# Tracing an antibody's contacts with Bridging integrator 3

The surface that this antibody Fv covered on Bridging integrator 3, from Sauria, was almost entirely helical. Lysines, an arginine and acidic side chains lay among small hydrophobic patches, with an exposed tyrosine near a connecting loop.

Target sequence: FKNPHRFSGVFPSLNMAVKRREQVLQDYKRLQSKVEKYEEKEKTGPILTKLHQAREELRPVKDDFEAKNKQLLEEMPKFYSSRTDYFKPSFESLIRAQ

Starting heavy and light chains: VH: EVQLVESGGGLVQPGGSLRLSCAASGFTISDNDMHWVRQAPGKGLEWVASIDPIIQLISYADSVKGRFTISADTSKNTAYLQMNSLRAEDTAVYYCARLHYEGGTPLYSTEGLAYWGQGTLVTVSS VL: DIQMTQSPSSLSASVGDRVTITCRASQSIYSSMAWYQQKPGKAPKLLIYSYSNLASGVPSRFSGSRSGTDFTLTISSLQPEDFATYYCQQRYFSSEPVTFGQGTKVEIK

The two are predicted to dock like this:
């Protein structure tokens, strides 16, 4: 890269984005597990109410995870194509977290 | 018609134990999340623990993990808070609280604790 | 843990005043904010859920709003019965811990 500031700013931004994606992934998994536990119960009126609420809470987190994941998958090839081995370990870590 | 009645508070020495009860009427506790929230004298509200009795999803505040146990007896429509290894900083009014559902429609989100008991005082003192 | 930074810690106001209390979440909690009123010796009373929806029986002078992670409770015209302590509270996606703000005491000026 010609601009050390641009390269330096991009690298910290990528690490933060990976961490934020991981946080949202953990929230997604927790909420999905909660939905699955309600889905295993006999469907009474009150259980259907709890299930609906859990699904409504899951939806925005799932959407947020998918958006963050898509953004990172689109950005990572750009850094990899710069052919800097310095970024390779972070790139592989993001792929493993999928 | 929804009522929550806490009981079991009192004076206890440090290191002692108490069991708080939250007797529910007007609803079935298995259909709800049940919460314990405490308030030290002159202080703000602090969430303590929660249970979803149907799926046994239980959580604790870090300040009470390993010392307090939340449980529910659906046959008695009662939630419990077993408090062990009590400390002076556990001195508080303990409230039980519940979410709000009307009919089969989710009218409130899961953050709104719409029903509270009157509280029971726990004093931990030598 | 999600911290809820509530401000101010206290304020003095007169009947008829417009009162604004703010609460900032340390991360996105989407809409998962509730507001409570508490009078001395009483249990808290739910005012607002999902940051802007009034609980049943709450007067329309109470309102809530959100801008990102900043949440606001507004009392448009303070009444004598509104002198109390107010708490914000989050329960992001039914997860734990549930956290409260430190409280705002609204006092007679």
């Amino acid at each position: 890269f010609k601009n050390p500031h641009r390269f330096s700013g991009v690298f910290p931004s990528l690490n933060m984005a990976v961490k934020r994606r991981e946080q949202v992934l953990q929230d997604y998994k927790r909420l999905q597990s909660k939905v699955e536990k309600y889905e295993e119960k006999e469907k009474t009126g009150p259980i259907l109410t709890k299930l609906h609420q859990a699904r409504e809470e899951l939806r925005p987190v799932k959407d947020d995870f998918e958006a963050k994941n898509k953004q990172l998958l689109e950005e990572m090839p750009k850094f990899y194509s710069s052919r800097t081995d310095y970024f390779k370990p972070s790139f592989e870590s993001l792929i493993r977290a999928q | 018609e929804v009522q929550l009645v806490e009981s079991g508070g009192g004076l206890v020495q440090p290191g002692g134990s108490l069991r708080l009860s939250c007797a529910a009427s007007g609803f079935t506790i298995s259909d709800n999340d049940m919460h314990w929230v405490r308030q030290a004298p002159g202080k703000g509200l602090e969430w303590v623990a929660s249970i979803d009795p149907i799926i046994q999803l239980i959580s604790y505040a870090d300040s009470v993990k390993g010392r307090f146990t939340i449980s529910a007896d659906t046959s008695k429509n009662t939630a419990y808070l077993q408090m062990n290894s009590l400390r002076a900083e556990d001195t508080a009014v303990y409230y039980c609280a519940r979410l709000h559902y009307e009919g089969g429609t989710p009218l409130y989100s899961t953050e709104g604790l719409a029903y509270w008991g009157q509280g029971t005082l726990v004093t931990v003192s030598s | 843990d999600i911290q809820m930074t509530q401000s101010p810690s206290s304020l003095s106001a007169s009947v008829g005043d417009r009162v604004t209390i703010t609460c900032r979440a340390s991360q996105s909690i989407y809409s998962s904010m509730a507001w409570y009123q508490q009078k001395p010796g009483k249990a808290p009373k739910l005012l607002i859920y999902s940051y802007s929806n009034l609980a049943s029986g709450v007067p329309s002078r109470f309102s809530g709003s959100r801008s990102g992670t900043d949440f606001t409770l507004t009392i448009s015209s303070l009444q004598p019965e509104d002198f109390a302590t107010y708490y914000c509270q989050q329960r992001y996606f039914s997860s734990e811990p549930v956290t409260f703000g430190q409280g705002t005491k609204v006092e007679i000026k």

All structures and binding effects here were computed, and would need experiments to confirm them. Residues are numbered sequentially along each chain, not by an antibody convention. Binder residues are marked heavy or light, and the residues they contacted belong to the target. Each mutant was built on the running best, initially the starting design, and ranked against it.

## Heavy I55R and heavy P106W

Heavy I55, in CDR-H2, rested against target K37, Y38 and K41, while heavy P106, in CDR-H3, grazed Q53. The mutant ranked lower and could not be placed reliably on the target. An arginine among lysines may have been repelled, though the bulky tryptophan could also have been responsible.

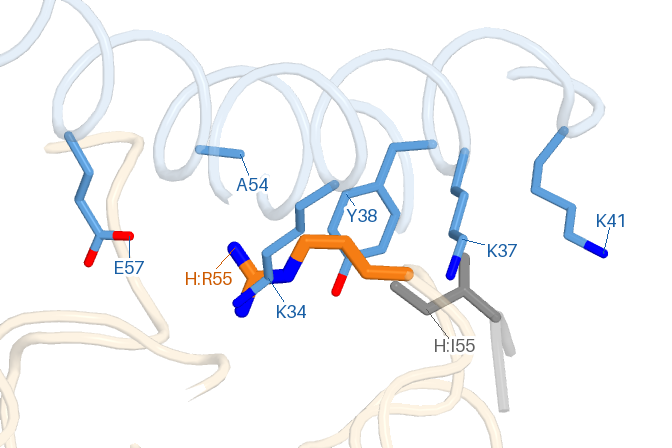
Heavy I55R on the earlier pose near target K37, Y38 and K41, with the old side chain gray, the new one orange and target residues blue. Dashes in these pictures mark polar contacts in a single prediction; the text goes by what most predictions agree on, which may be fewer bonds.

## Heavy D31M and heavy D52V

Heavy D31, in CDR-H1, lay against P46. Heavy D52, in CDR-H2, hydrogen-bonded to Y38 and formed a salt bridge with K50. Replacing both lowered the ranking and left the binding mode uncertain. Valine can supply neither of those polar interactions, a plausible cause.

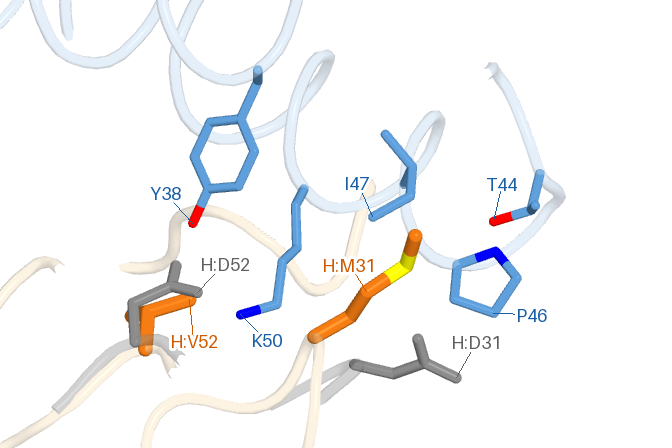
Heavy D31M and D52V on the earlier pose, with target Y38, P46 and K50.

## Heavy I55L and heavy G103F

Heavy I55 sat on the K37, Y38 and K41 patch, and heavy G103, in CDR-H3, only brushed T49. This mutant ranked about level with the running best and was not kept. The leucine retained K37 and Y38 but not K41, and the phenylalanine reached P46. New packing may have been offset by losses elsewhere, including heavy L57's contact with K34.

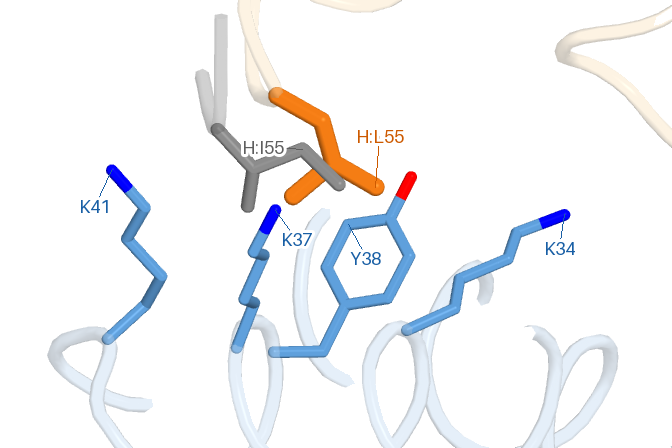
Heavy I55L beside target K34, K37, Y38 and K41.

## Heavy D52W and light Q27L

Heavy D52 engaged Y38 and K50, and light Q27, in CDR-L1, hydrogen-bonded to Q23. The pair ranked lower, with no dependable model of the complex. Both mutations traded polar groups for hydrophobic ones, so either chain may have lost a useful interaction.

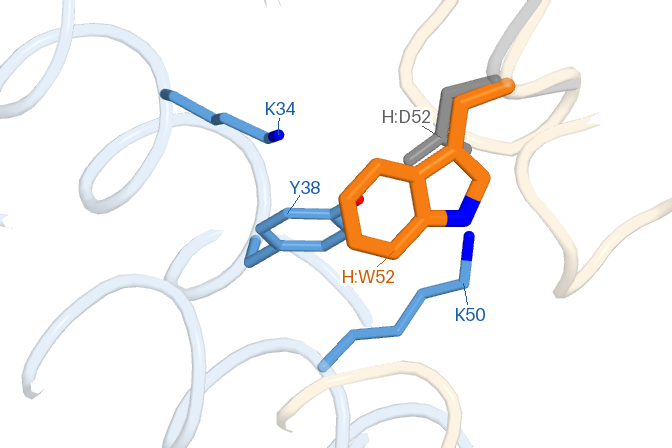
Heavy D52W on the earlier pose, near target K34, Y38 and K50.

## Heavy D33S and heavy I54M

Heavy D33, in CDR-H1, also formed a salt bridge with K50. Heavy I54, in CDR-H2, nestled against Y38 and I47 and made a backbone hydrogen bond to K41. A lower ranking followed, and the pose was unresolved. Serine removed a charge partner for K50, while flexible methionine may have fitted less snugly than isoleucine.

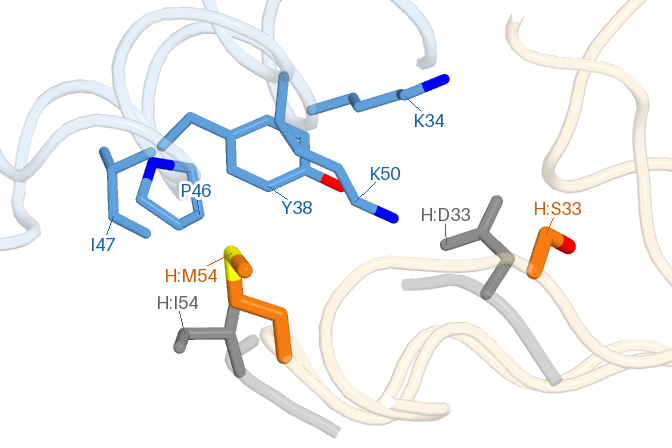
Heavy D33S and I54M with target Y38, I47 and K50.

## Heavy P106Y and light S94G

Heavy P106 scarcely reached Q53, whereas light S94, in CDR-L3, hydrogen-bonded to K34 and E57. The mutant ranked higher and became the running best, carrying both mutations forward.

The tyrosine lay against G45 and P46 and made a backbone hydrogen bond to T49. The glycine gave up serine's bonds and only skimmed D27, R30 and L31, but neighbouring light F93 gained a backbone hydrogen bond to R30. The ring may have supplied extra packing while glycine let CDR-L3 settle differently; their contributions could not be separated.

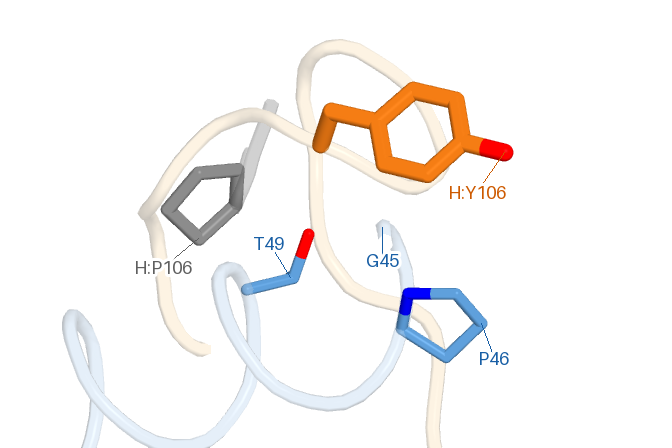
Heavy P106Y near target G45, P46 and T49, with the old binder laid onto the new pose.

## Heavy D52S and heavy G104S

Heavy D52 still bonded to Y38 and K50, and heavy G104, in CDR-H3, lay just within reach of T49. With serine at both, the design ranked far lower and had no convincing placement. Serine is polar but short and uncharged, which suggested that polarity alone could not replace the aspartate.

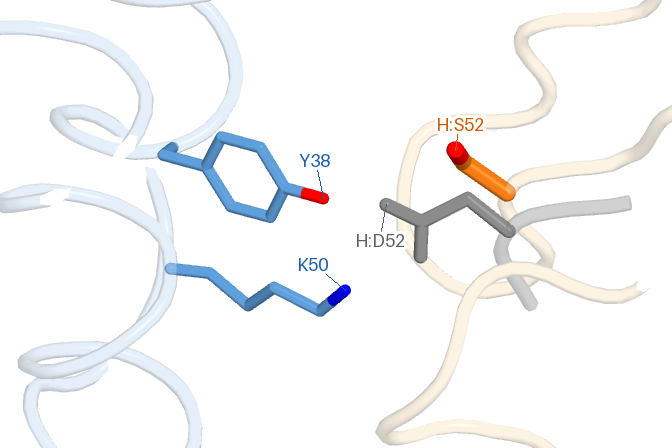
Heavy D52S beside target Y38 and K50.

## Light Y92V and light E96D

In CDR-L3, light Y92 hydrogen-bonded to D27 and leaned on D27 and V61, while light E96 formed a salt bridge with R30. Shortening both ranked lower. The valine merely grazed R30 and the aspartate K34, and light R91 came close to the like-charged K34. The smaller side chains probably lacked the reach or polar groups to hold their former partners.

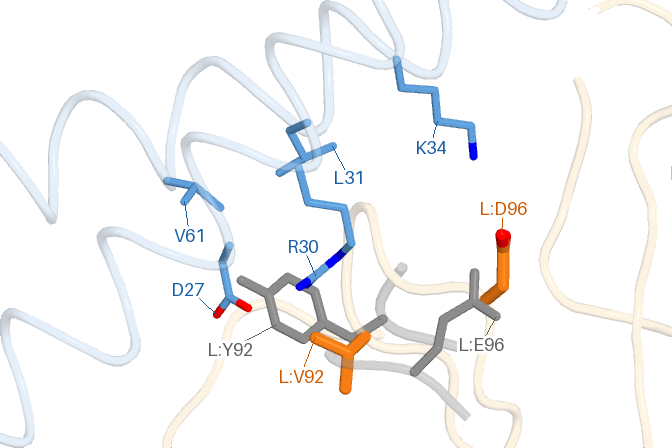
Light Y92V and E96D among target D27, R30, L31, K34 and V61.

## Heavy S109V and light G94L

Heavy S109, in CDR-H3, made marginal contact with Q53, as light G94 did with D27, R30 and L31. The ranking fell far lower. Neither new side chain held a lasting contact, and light F93 lost its backbone bond to R30 and its packing against K34. Leucine may have disturbed a loop shape that glycine allowed.

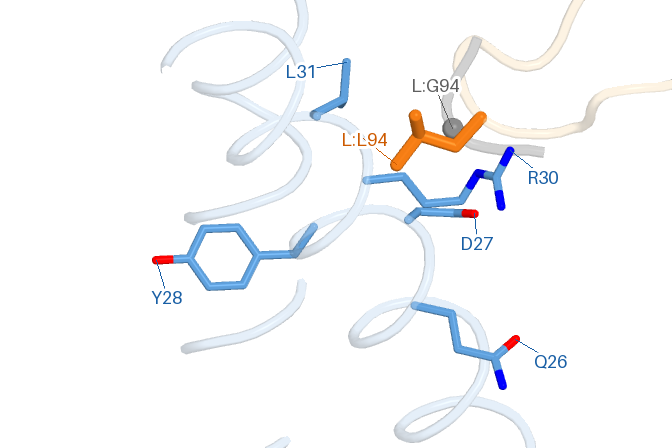
Light G94L near target D27, R30 and L31.

## Heavy I54T and light Y30D

Heavy I54 touched Y38, K41, I47 and K50. Light Y30, in CDR-L1, covered P60, V61 and D64 and hydrogen-bonded to D64. This combination ranked far lower. The pose shifted, the threonine kept only K41 and I47, and the aspartate had no stable partner. Both mutations removed hydrophobic surface, and target D64 may have repelled the new negative charge.

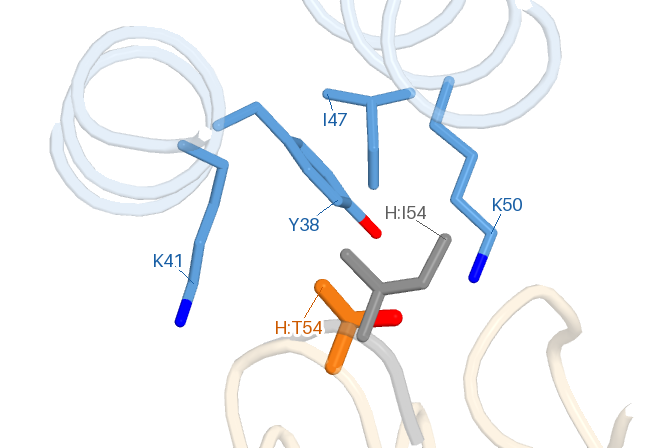
Heavy I54T with target Y38, K41, I47 and K50.

## Heavy D31E and heavy D33G

Heavy D31 rested on P46, and heavy D33 paired with K50. Far lower was where this mutant ranked, without a trustworthy pose. The glutamate preserved a negative charge nearby but apparently could not compensate, suggesting that the charge's exact position mattered.

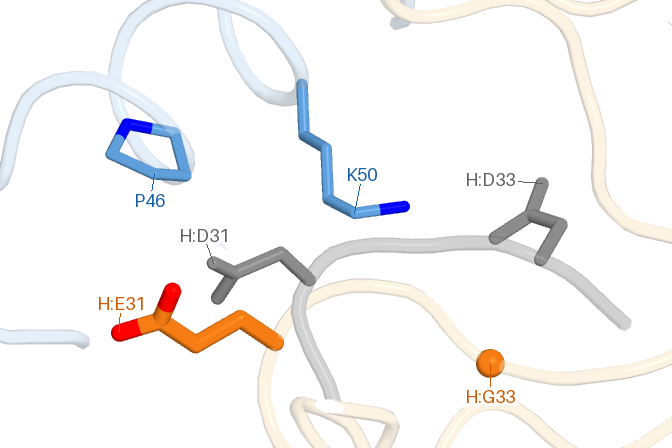
Heavy D31E and D33G beside target P46 and K50.

## Heavy Y108H and light G94L

Heavy Y108, in CDR-H3, brushed H52 and Q53, and light G94 sat loosely by D27, R30 and L31. The mutant ranked lower. The histidine made no persistent contact and the leucine only faint ones, while light Y92 let go of D27 and heavy Y106 lost its bond to T49. As in the earlier leucine mutant, a CDR-L3 neighbour lost contacts, consistent with a disturbed loop.

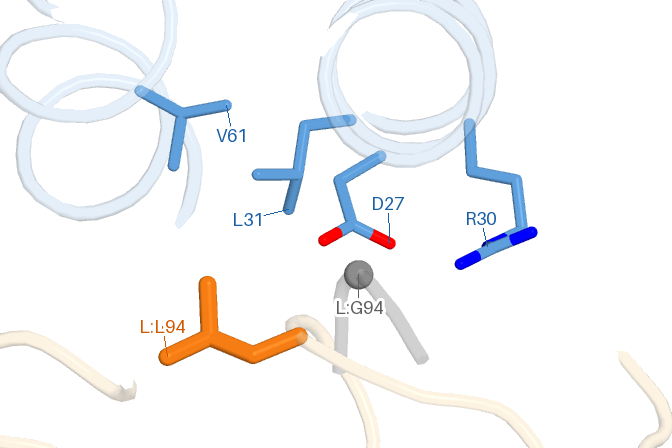
Light G94L among target D27, R30, L31 and V61.

## Heavy D52I and light Q27L

Heavy D52 linked Y38 and K50, and light Q27 had hydrogen-bonded to Q23 in the starting design. These mutations produced a lower ranking. The binder moved, with the leucine against R20 and the isoleucine hardly meeting K34 and Y38. Heavy D33 also lost its salt bridge with K50, so the two aspartates may have held that lysine cooperatively.

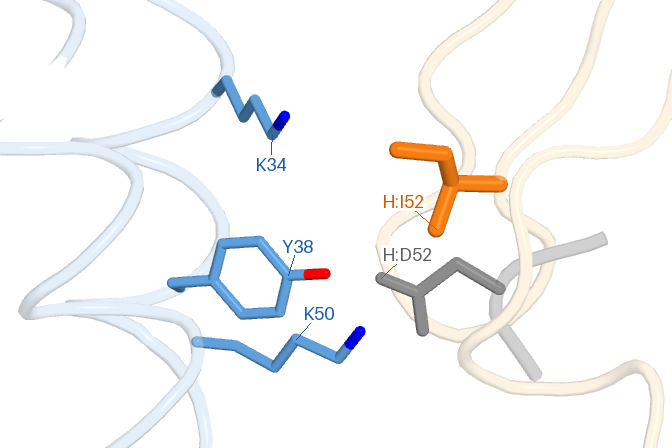
Heavy D52I near target K34, Y38 and K50.

## Light Y30F and light F93S

Light Y30 lay across P60, V61 and D64, hydrogen-bonding to the last. Light F93 rested on R30, L31 and K34, with its backbone bonded to R30. The design ranked lower. The new phenylalanine kept P60 and D64 but lacked a hydroxyl for the hydrogen bond, and the serine touched L31 and bonded to E57. That new bond probably did not repay the lost interactions, including the aromatic packing at light 93.

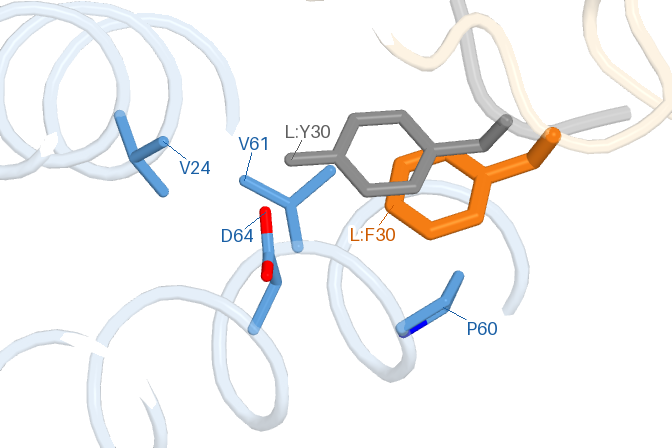
Light Y30F with target P60, V61 and D64.

## Heavy L107I and light G94F

Heavy L107, in CDR-H3, just reached T49, and light G94 skimmed D27, R30 and L31. The result ranked below the running best. The isoleucine grazed Q53, and the phenylalanine settled against Q53 and E57. However, light Y92 lost V61 and light F93 lost its R30 bond and K34 contact, so the added packing seemed to come at its neighbours' expense.

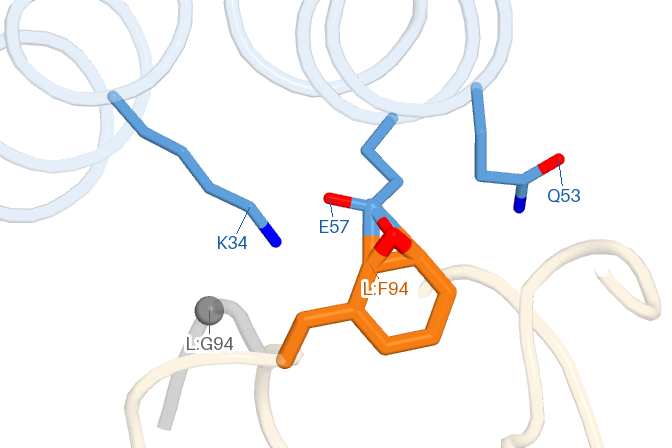
Light G94F near target K34, Q53 and E57, with the old binder laid onto the new pose.

## Heavy D33K and heavy T110S

Heavy D33 was paired with K50, while heavy T110, in CDR-H3, now only brushed Q53 and E57. The mutant ranked far lower, and its position on the target was uncertain. Charge reversal beside K50 was a likelier cause than the loss of threonine's methyl group.

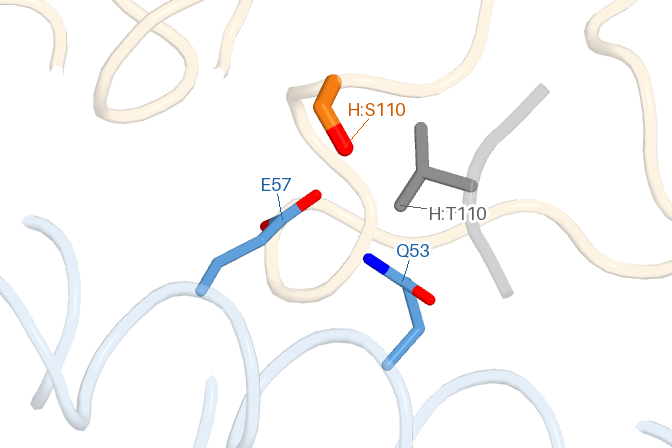
Heavy T110S on the earlier pose, near target Q53 and E57.

## Heavy S59W and light G94K

Heavy S59, in CDR-H2, lay at the edge of R30, and light G94 lightly touched D27, R30 and L31. Enlarging both gave a lower ranking. The tryptophan still only grazed R30. The lysine made a backbone hydrogen bond to E57, but light F93's bond to R30 and heavy Y106's to T49 disappeared. A large side chain at light 94 again seemed to unsettle the loop.

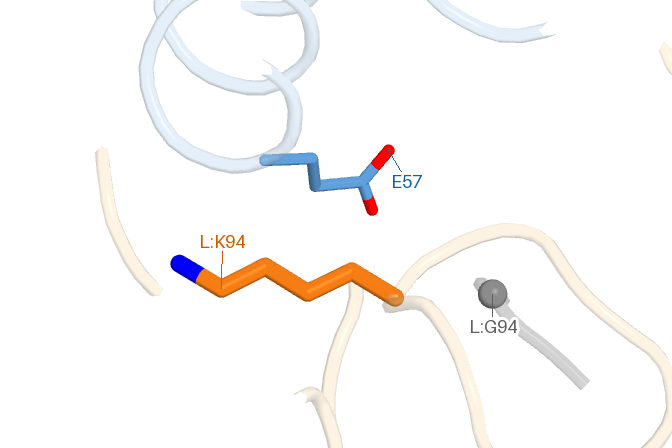
Light G94K beside target E57, with the old binder laid onto the new pose.

## Light Y92K and light P97I

Light Y92 hydrogen-bonded to D27 and contacted D27 and V61, whereas light P97, also in CDR-L3, had no regular target contact. This mutant ranked higher, and both mutations were kept.

The lysine lay along D27 and formed a salt bridge with it, while the isoleucine stayed off the target. Light R91 gained a salt bridge with E57, light F93 packed against E57, and heavy Y108 against T49. Light Y30's bond to D64 and light F93's to R30 were lost. Better charge pairing was a plausible explanation, though removing the proline may also have helped by reshaping the loop.

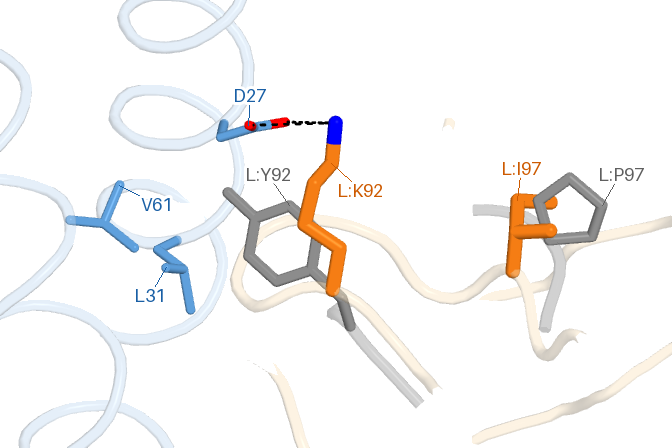
Light Y92K and P97I with target D27, L31 and V61.

## What the predictions favored on this target

The best design overall carried heavy P106Y and light Y92K, S94G and P97I. It ranked far higher than the start, and its predicted interface was moderately confident.

Final heavy and light chains: VH: EVQLVESGGGLVQPGGSLRLSCAASGFTISDNDMHWVRQAPGKGLEWVASIDPIIQLISYADSVKGRFTISADTSKNTAYLQMNSLRAEDTAVYYCARLHYEGGTYLYSTEGLAYWGQGTLVTVSS VL: DIQMTQSPSSLSASVGDRVTITCRASQSIYSSMAWYQQKPGKAPKLLIYSYSNLASGVPSRFSGSRSGTDFTLTISSLQPEDFATYYCQQRKFGSEIVTFGQGTKVEIK

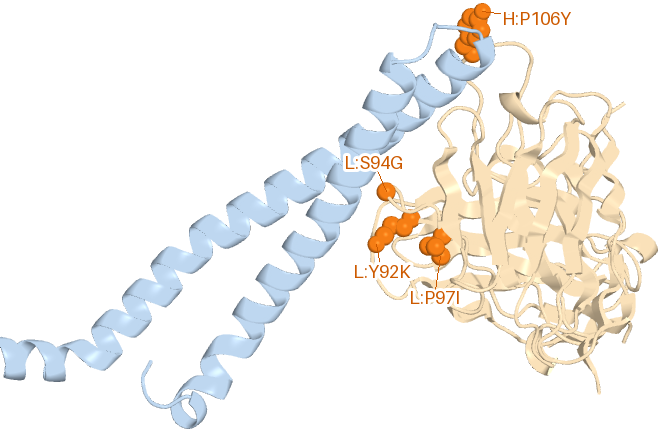
The final complex, with the target pale blue, the binder pale orange and side chains that differ from the start as orange spheres.

The most consistent pattern concerned target K50. The predictions favored aspartates at heavy 33 and 52 to pair with it, the latter also bonding to Y38. Every mutant replacing either ranked lower, though each carried another mutation too. Nearby, hydrophobic heavy I54, I55 and L57 covered I47, Y38 and the stems of K34, K37 and K41, and leucine appeared tolerable at heavy 55. In CDR-H3, heavy Y101 and Y108 packed against T49. Heavy Y106 was not among the final contacts, so its lasting role was unclear.

On the light chain, the predictions favored complementary charges: light K92 with target D27, light R91 with E57, and light E96 with K34. They also favored aromatic rings at light 30 and 93 over the patch around P60 and V61, and glycine at light 94, whose backbone bonded to R30 in the final model.

The changes to avoid, by these predictions, were removing or reversing the negative charges beside K50, putting arginine at heavy 55 among the target's lysines, shrinking heavy I54 or the aromatics at light 30 and 93, and placing a large side chain at light 94.